The target is a Metanogen output domain-containing protein from Bacteria, and the sequence shown may cover only one of its domains. The binder is a nanobody, a single antibody domain that reaches its partner through three variable loops, CDR1, CDR2 and CDR3. Every structure and every outcome described here is a computed prediction; no assay has tested any of them.

Target sequence: MATEEKKKENLLEMLSYTVFGLAQGMWELFGDSSFATSTTIGDMMVARAEKAAGLEVQGETPDEILTEIVRLSVDELGLMEDGKAVFTGDHITIECDHCKGCTMCNGLQSHGVQPFYCSMFCMASSALREGTGHKNRFLSRKYDEGTKTCTIEIQTMQ
Starting nanobody sequence: QVQLQESGGGLVQAGSSLRLACAATGSISSFDSMGWYRQAPGKQRGMVAIITGNGFTTYADSVKGRFTISRDNAKNTVYLQMNSLKPEDTATYYCHATNFDFKGIDIDEENYWGQGTQVTVSS

This is the structural model for those sequences.
């Protein structure tokens, strides 16, 4: 009989397989249309982050909103060790340092699954839509194994 | 111990076809995913095509409609049929295979790479 600690570890791993399988299955069924679910995923994640911090995400500009999302991800959730978001025209670049979600994203990408489920993309998309009304399109995700950094590029659409 | 061995590369003229094969040998009975990546001098290695164990395929935009990936699960072999080859397809082509597991929330992915086969397309 497994110990209680081993049972908890086994359950966490089963949930990880469940998330991986759902993401893979959704991509296989819907392809690019899977990105339609990113805002819903983001809404749930932002709500969790707000509950952890005891506040609602605020900001009048996209930059203010995303700075707060990054801060919550680092300071309240521990999702990543550091991060930043940069705006250039209608493009947004989010840099994530040692993000806990990257191993899942890397594994799914090695299976051909585009990262519609990426925590930072989903949270950013959700918060921007709520705060500005703008829709956002995923452009790319790149991971640098040497620095353990992930770069996500998003296009803001009016 | 797992080894991936590519074959089928070569020098061809633009418009020609090639078929790459990659056979896996060793103590692994199956892979979660197999695929082909390519790297031209001075460029980063990039995905060309991926096929999962259940047969779903993903292609880079630059090769869609020209390249076809297929898999023989019984032989642990992946193939890349390359039609209408262009000089831009010139690269070293690497076979890739993965298995994964989880340790908590972290994926522990075993990645296997072949040594590469050269494809050169002259104009």
């Amino acid at each position: 009989m497994a110990t209680e600690e081993k049972k908890k570890e086994n359950l966490l791993e089963m949930l990880s397989y469940t998330v991986f399988g759902l993401a893979q299955g959704m991509w296989e069924l819907f392809g690019d249309s899977s990105f339609a679910t990113s805002t819903t995923i983001g809404d749930m994640m932002v709500a969790r982050a707000e509950k952890a911090a005891g506040l609602e995400v605020q900001g009048e500009t996209p930059d203010e909103i995303l700075t707060e999302i990054v801060r919550l991800s680092v300071d309240e959730l521990g999702l990543m060790e550091d991060g930043k978001a940069v705006f250039t025209g209608d493009h947004i670049t989010i840099e994530c340092d040692h993000c806990k979600g990257c191993t899942m994203c890397n594994g799914l990408q090695s299976h051909g699954v585009q990262p519609f489920y990426c925590s930072m993309f989903c949270m950013a998309s959700s918060a921007l839509r709520e705060g500005t009304g703008h829709k956002n399109r995923f452009l790319s995700r790149k991971y640098d194994e040497g620095t353990k950094t992930c770069t996500i590029e998003i296009q803001t659409m009016q | 111990q797992v080894q991936l061995q590519e074959s089928g590369g070569g020098l061809v003229q633009a418009g020609s076809s090639l078929r790459l094969a990659c056979a896996a040998t060793g103590s692994i009975s199956s892979f979660d995913s197999m695929g082909w990546y390519r790297q031209a001098p001075g460029k980063q290695r990039g995905m060309v095509a991926i096929i999962t164990g259940n047969g779903f395929t993903t292609y880079a935009d630059s090769v869609k409609g020209r390249f076809t990936i297929s898999r023989d699960n019984a032989k642990n072999t992946v193939y890349l049929q390359m039609n209408s080859l262009k000089p831009e397809d010139t690269a070293t082509y690497y076979c890739h295979a993965t298995n994964f597991d989880f340790k908590g929330i972290d994926i522990d992915e075993e990645n296997y790479w072949g040594q590469g086969t050269q494809v050169t397309v002259s104009s």

Residues are numbered sequentially along each chain as shown, not by an antibody scheme. The target's site is almost entirely helical. One stretch supplies E9, L12, E13, S16, Y17, F20, Q24, W27 and E28; another supplies K100, T103, M104, N106, G107, Q109, S110 and H111, with G112 in the loop just beyond. The surface is mixed: greasy and aromatic around L12, Y17, F20, W27 and M104, acidic at E9, E13 and E28, and basic at K100.

In the starting model, binder residues F100, F102, I105 and I107 of CDR3 cover much of the greasy surface, while binder G104 makes backbone hydrogen bonds to target E13 and S16. CDR1 and CDR2 sit mainly near target E28, S110, H111 and G112. Each candidate below is compared with the parent sequence, meaning the best design so far.

The first candidate carries two mutations, T52->H in CDR2 and D101->M in CDR3 of the binder, and together they are predicted to weaken binding to the target. The parent sequence stays. Before the change, T52 lies loosely near target Q24, E28 and H111, and D101 hydrogen-bonds to target Y17. Methionine cannot replace that hydrogen bond, which may contribute to the loss. The variant's placement is uncertain, however, so its new contacts cannot be read and neither mutation can be singled out.

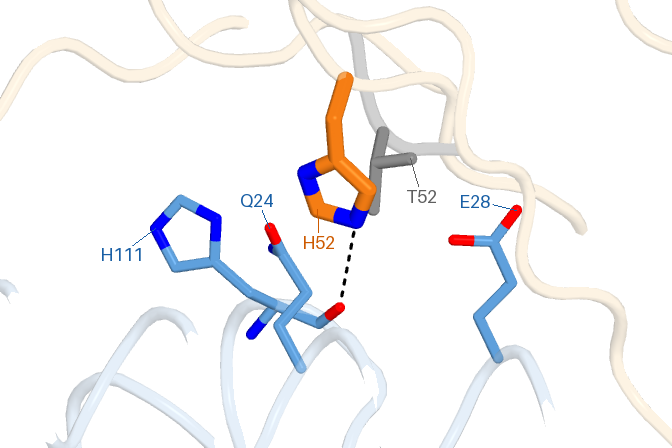
T52->H in the binder, near target residues Q24, E28 and H111, with the old side chain in gray, the new one in orange and the target's residues in blue. Here and below, any dashes link polar atoms that lie close in one sampled model; the text goes by what most predictions agree on, which may be fewer bonds.

Introduced into the parent sequence, D106->E and I107->L, neighbors in CDR3, produce a predicted gain in binding to the target. This candidate becomes the new parent. E106 keeps the negative charge of D106 and stays loosely near target K100 and T103. L107 keeps the contacts of I107 with target F20, T103 and G107, adds M104, and makes a backbone hydrogen bond to T103. Leucine's flexible, greasy side chain plausibly suits this patch, although the two mutations are not tested apart.

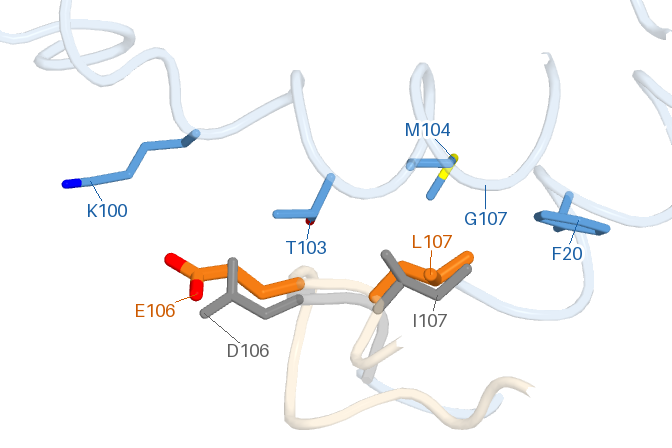
D106->E and I107->L in the binder, with target residues F20, K100, T103, M104 and G107.

The next variant of the binder combines F56->L in CDR2 with K103->H in CDR3, and it is predicted to lose a large amount of affinity. The parent sequence is kept. In the parent, F56 rests against target W27 and E28, while K103 has only a loose approach to target E13. Leucine is greasy but not aromatic, so it may be a poorer partner for W27. That remains tentative, because the model does not place this variant reliably and the mutation at 103 could also matter.

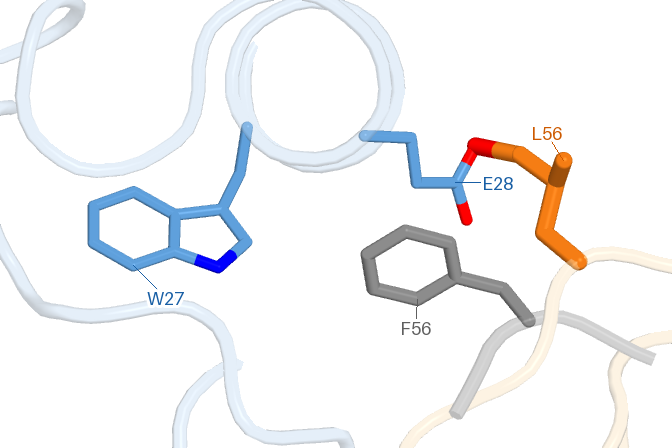
F56->L in the binder, beside target residues W27 and E28.

The way I see it, the CDR1 pair D32->S and S33->A is a gain for binding, as far as the prediction goes, and it is carried forward. S32 stays loosely near target H111, as D32 does. A33 still lies against H111 but gives up the hydrogen bond that the S33 side chain makes to the backbone of target S110. The contacts therefore show a loss and do not explain the improvement.

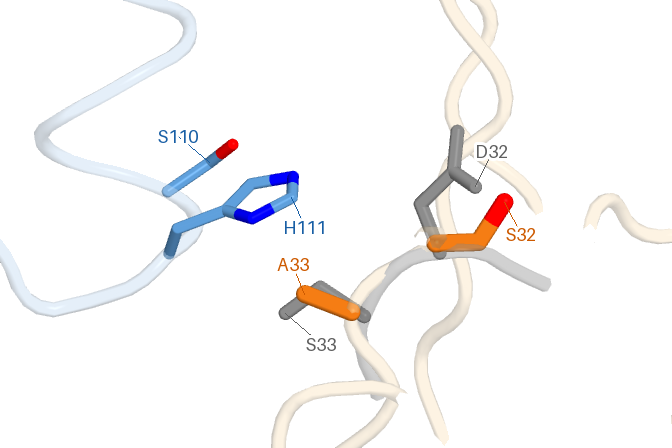
D32->S and S33->A in the binder, with target residues S110 and H111.

Placing F56->G in CDR2 and T98->S at the start of CDR3 makes the binder bind the target far worse, according to the prediction, so the parent sequence stands. Glycine has no side chain to offer: the contact with target W27 disappears, and only a loose approach to E28 is left. S98, by contrast, gains a hydrogen bond to target H111 where T98 has only weak proximity. That new bond evidently does not make up the deficit, and the missing aromatic surface at 56 is a likely contributor.

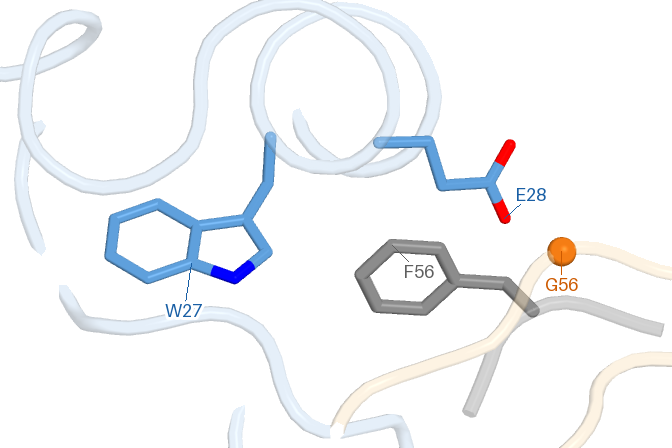
F56->G in the binder, beside target residues W27 and E28.

A triple candidate follows, with S32->I in CDR1 and G104->P and I105->M in CDR3. The interface with the target after these mutations is, by prediction, much less stable, and the candidate is set aside. In the parent, G104 makes backbone hydrogen bonds to target E13 and S16, I105 lies against L12 and K100, and S32 is loosely near H111. Proline is far more rigid than glycine, which may disturb a contact that depends on the backbone. With no dependable placement and three mutations at once, the cause cannot be assigned.

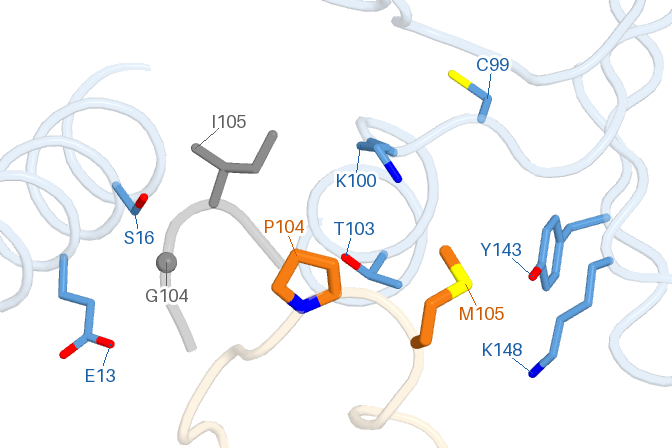
G104->P and I105->M in the binder, laid onto the earlier design's pose, with target residues E13, S16, C99, K100, T103, Y143 and K148.

The pair N54->H in CDR2 and I105->Q in CDR3 is predicted to weaken binding to the target severely, and the parent sequence remains. H54 loses the hydrogen bond that N54 makes to target E28 and only hovers near Q24 and E28. Q105 keeps its contact with target L12 but loses K100, and binder L107 loses its contact with F20. A polar glutamine is probably less at home than isoleucine beside L12, though the mutation at 54 may share the blame.

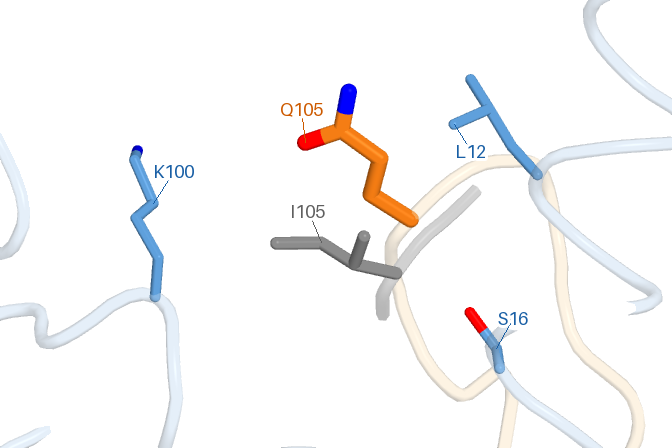
I105->Q in the binder, with target residues L12, S16 and K100.

Introduced alone into the parent sequence, N54->S in CDR2 produces a predicted gain in binding to the target, and it is carried forward. The hydrogen bond to target E28 is lost here too, and S54 sits only loosely near that residue. Elsewhere, binder S32 gains a hydrogen bond and close contact with target H111, and I50 reaches S110. The smaller side chain may let neighboring parts of the binder settle more closely. Because this mutation stands alone, the gain belongs to it.

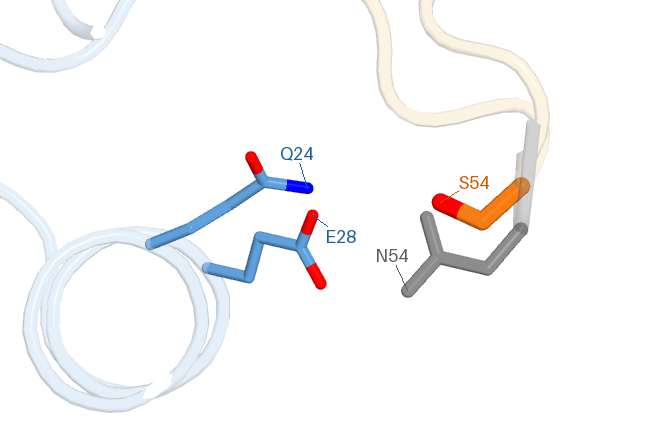
N54->S in the binder, near target residues Q24 and E28.

The variant of the binder with F56->Y in CDR2 and D101->R in CDR3 keeps its affinity, more or less, in the prediction. With no clear advantage, it does not replace the parent sequence. Y56 retains contact with target E28 but not W27. R101 loses the hydrogen bond of D101 to target Y17, while the neighboring F102 gains a backbone hydrogen bond to the same residue. Y56 is still aromatic, which may help to limit the damage, but opposing effects of the two mutations could also cancel.

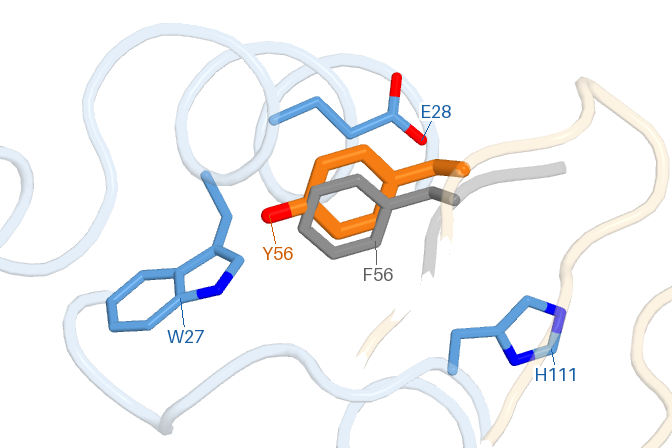
F56->Y in the binder, with target residues W27, E28 and H111.

The way I see it, the single CDR3 mutation E109->F is a heavy loss for binding in the prediction, and the parent sequence is retained. E109 hydrogen-bonds to target S110. F109 instead lies against G107 and S110, giving up that polar link. The effect spreads: binder S32 loses both its hydrogen bond and its close contact with target H111, and I50 loses S110. A greasy ring in place of a charged, polar side chain appears ill matched to this edge of the site.

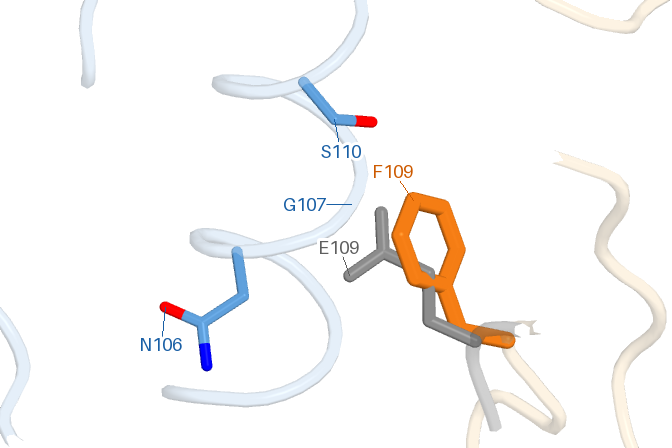
E109->F in the binder, with target residues N106, G107 and S110.

Combining I50->T in CDR2 with F102->Y in CDR3 makes the binder bind the target far worse, the prediction suggests, and the parent sequence stays in place. I50 lies against target S110 and H111, and F102 lies among S16, Y17, F20 and M104. Both replacements add polarity at greasy contact points, which may be unfavorable. The model gives no trustworthy placement for the variant, so the share of each mutation is unknown.

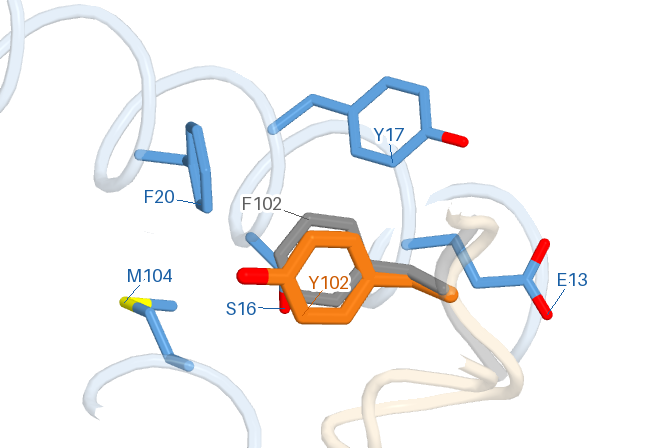
F102->Y in the binder, with target residues E13, S16, Y17, F20 and M104.

Another CDR3 pair is F100->Y with L107->F. The interface with the target after these mutations is predicted to be less stable, and they are not carried forward. Y100 keeps target Y17 and F20 but loses H111. F107 preserves every contact of L107, including the backbone hydrogen bond to T103. Yet binder T52 loses H111 and E106 loses K100. The larger ring at 107 may disturb its surroundings, but the added hydroxyl at 100 is an equally open possibility.

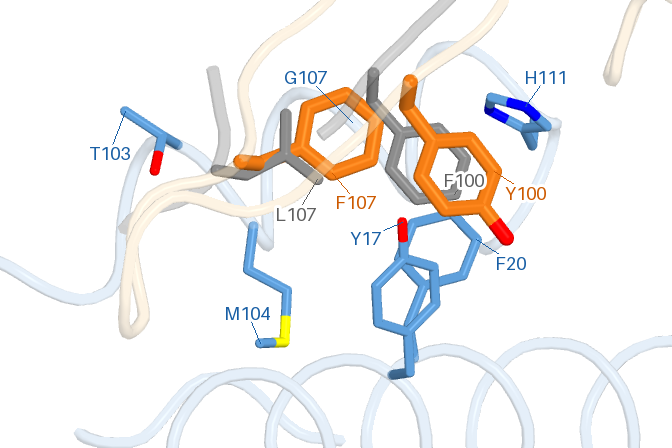
F100->Y and L107->F in the binder, with target residues Y17, F20, T103, M104, G107 and H111.

The mutations S32->D in CDR1 and T52->R in CDR2 are together predicted to weaken binding to the target greatly, so the parent sequence holds. D32 still touches target H111 but loses the hydrogen bond of S32. R52 gains a great deal on paper: contact with Q24 and E28 besides H111, a salt bridge with E28, and a hydrogen bond to the backbone of H111. Binder T58 also gains a hydrogen bond to the backbone of G112, while I105 and E106 both lose K100. This balance of contacts does not explain so large a loss.

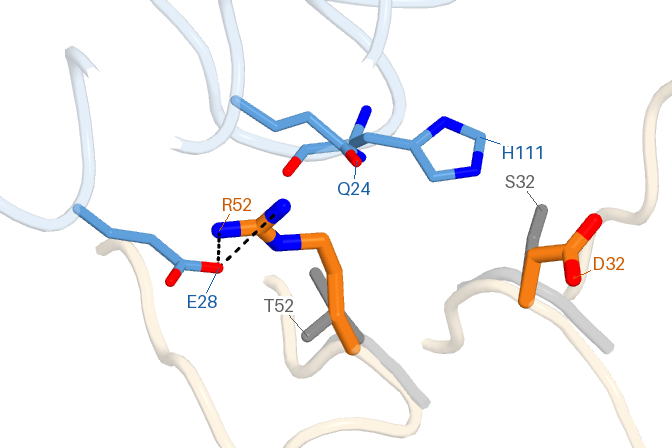
S32->D and T52->R in the binder, with target residues Q24, E28 and H111.

Introduced alone into the parent sequence, E106->D in CDR3 produces no clear net change in predicted binding to the target, and the parent sequence is kept. The shorter D106 gives up the close contact of E106 with target K100 and remains loosely near K100 and T103. Binder I50 also loses S110. Both side chains are acidic, so a negative charge near the positive K100 is preserved, which may be why so little changes.

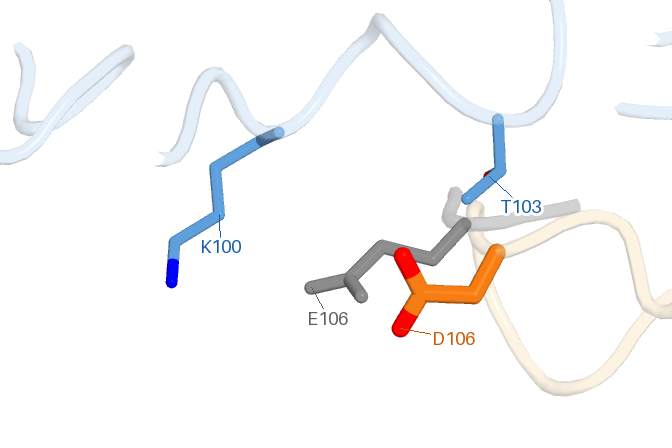
E106->D in the binder, near target residues K100 and T103.

The variant of the binder with T52->S in CDR2 and L107->M in CDR3 loses affinity in the prediction, and the parent sequence remains. S52 is only loosely near target Q24, E28 and H111, whereas T52 makes firm contact with H111. M107 reproduces all the contacts of L107. Binder S32 also loses its hydrogen bond and close contact with H111. Serine lacks threonine's methyl group, which may weaken the contact at 52, but a cost from methionine cannot be excluded.

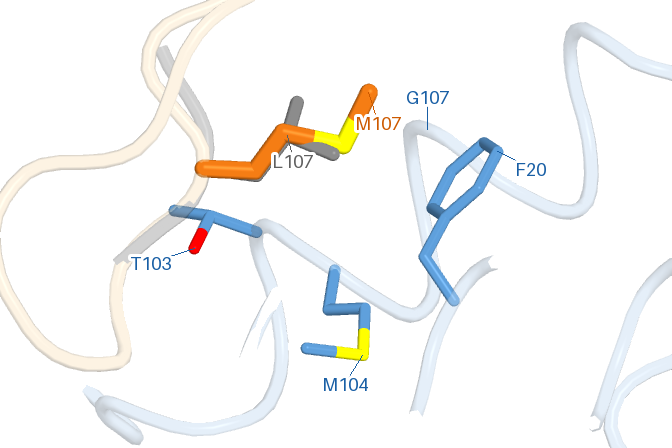
L107->M in the binder, with target residues F20, T103, M104 and G107.

A further candidate joins three mutations in and around CDR3: D101->K, D108->Y and N111->H. The way I see it, the trio is a gain for binding, again only as predicted, and it becomes the new parent. K101 loses the hydrogen bond of D101 to target Y17, but binder F102 makes a backbone hydrogen bond there. Y108 has no steady target contact, and the binder's new H111 only comes near target S110. E109 gains contact with N106, while S32 and F100 each lose contact with the target's H111, S32 keeping its hydrogen bond. Exchanging an acid for a base may suit a site with several acidic residues, but the three mutations are not separated.

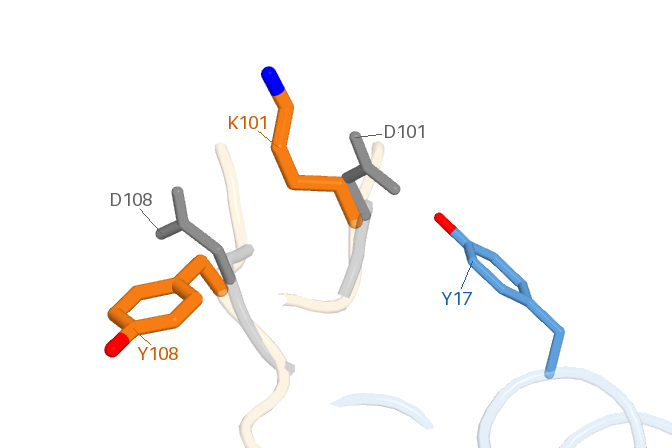
D101->K and D108->Y in the binder, with target residue Y17.

This last candidate is the best overall, and it is predicted to bind far better than the starting nanobody. It carries D32->S, S33->A, N54->S, D101->K, D106->E, I107->L, D108->Y and N111->H, and its interface is modelled with confidence.

Final nanobody sequence: QVQLQESGGGLVQAGSSLRLACAATGSISSFSAMGWYRQAPGKQRGMVAIITGSGFTTYADSVKGRFTISRDNAKNTVYLQMNSLKPEDTATYYCHATNFKFKGIELYEEHYWGQGTQVTVSS

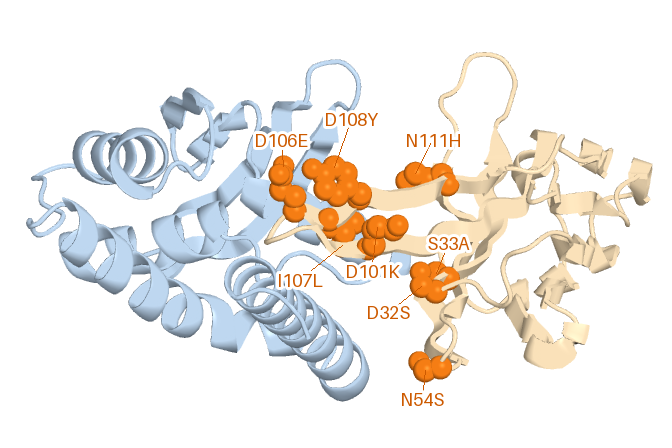
The whole final complex, with the target in pale blue, the binder in pale orange, and the side chains that differ from the start as orange spheres.

What the predictions favor is a binder that meets this target's greasy helical surface with well-chosen hydrophobic side chains and places polar groups sparingly around it. In CDR3, F100 and F102 cover Y17 and F20, with F102 also reaching S16 and M104. Keeping both as phenylalanine is the cautious choice, since each tyrosine replacement appears in a losing pair. I105 belongs beside L12 and K100; candidates with methionine or glutamine there fare badly, though always with other mutations. Leucine is the favored residue at 107, facing F20, T103, M104 and G107. Phenylalanine and methionine keep its contacts but come in weaker combinations.

Polar contacts matter in particular places. E109 has the clearest case, because replacing it alone with phenylalanine is predicted to be very costly. An acidic residue at 106 suits the neighborhood of K100, and glutamate and aspartate perform about equally there. G104 offers backbone hydrogen bonds to E13 and S16, so proline is a risk. Position 101 does not seem to need its original hydrogen bond to Y17: lysine appears in a gain and arginine in a neutral result, each alongside other mutations.

In CDR2, position 56 favors an aromatic side chain near W27 and E28, with leucine and glycine both in poor combinations. I50 is best left greasy, and T52 left as threonine, since histidine, arginine and serine all appear in losing candidates. At 54, small serine is favored over asparagine even without the hydrogen bond to E28. In CDR1, small S32 and A33 fit beside H111. The broad warning is to avoid bulky or charged replacements at settled positions merely to add contacts: the arginine at 52 gains several, yet its candidate is predicted to bind much worse.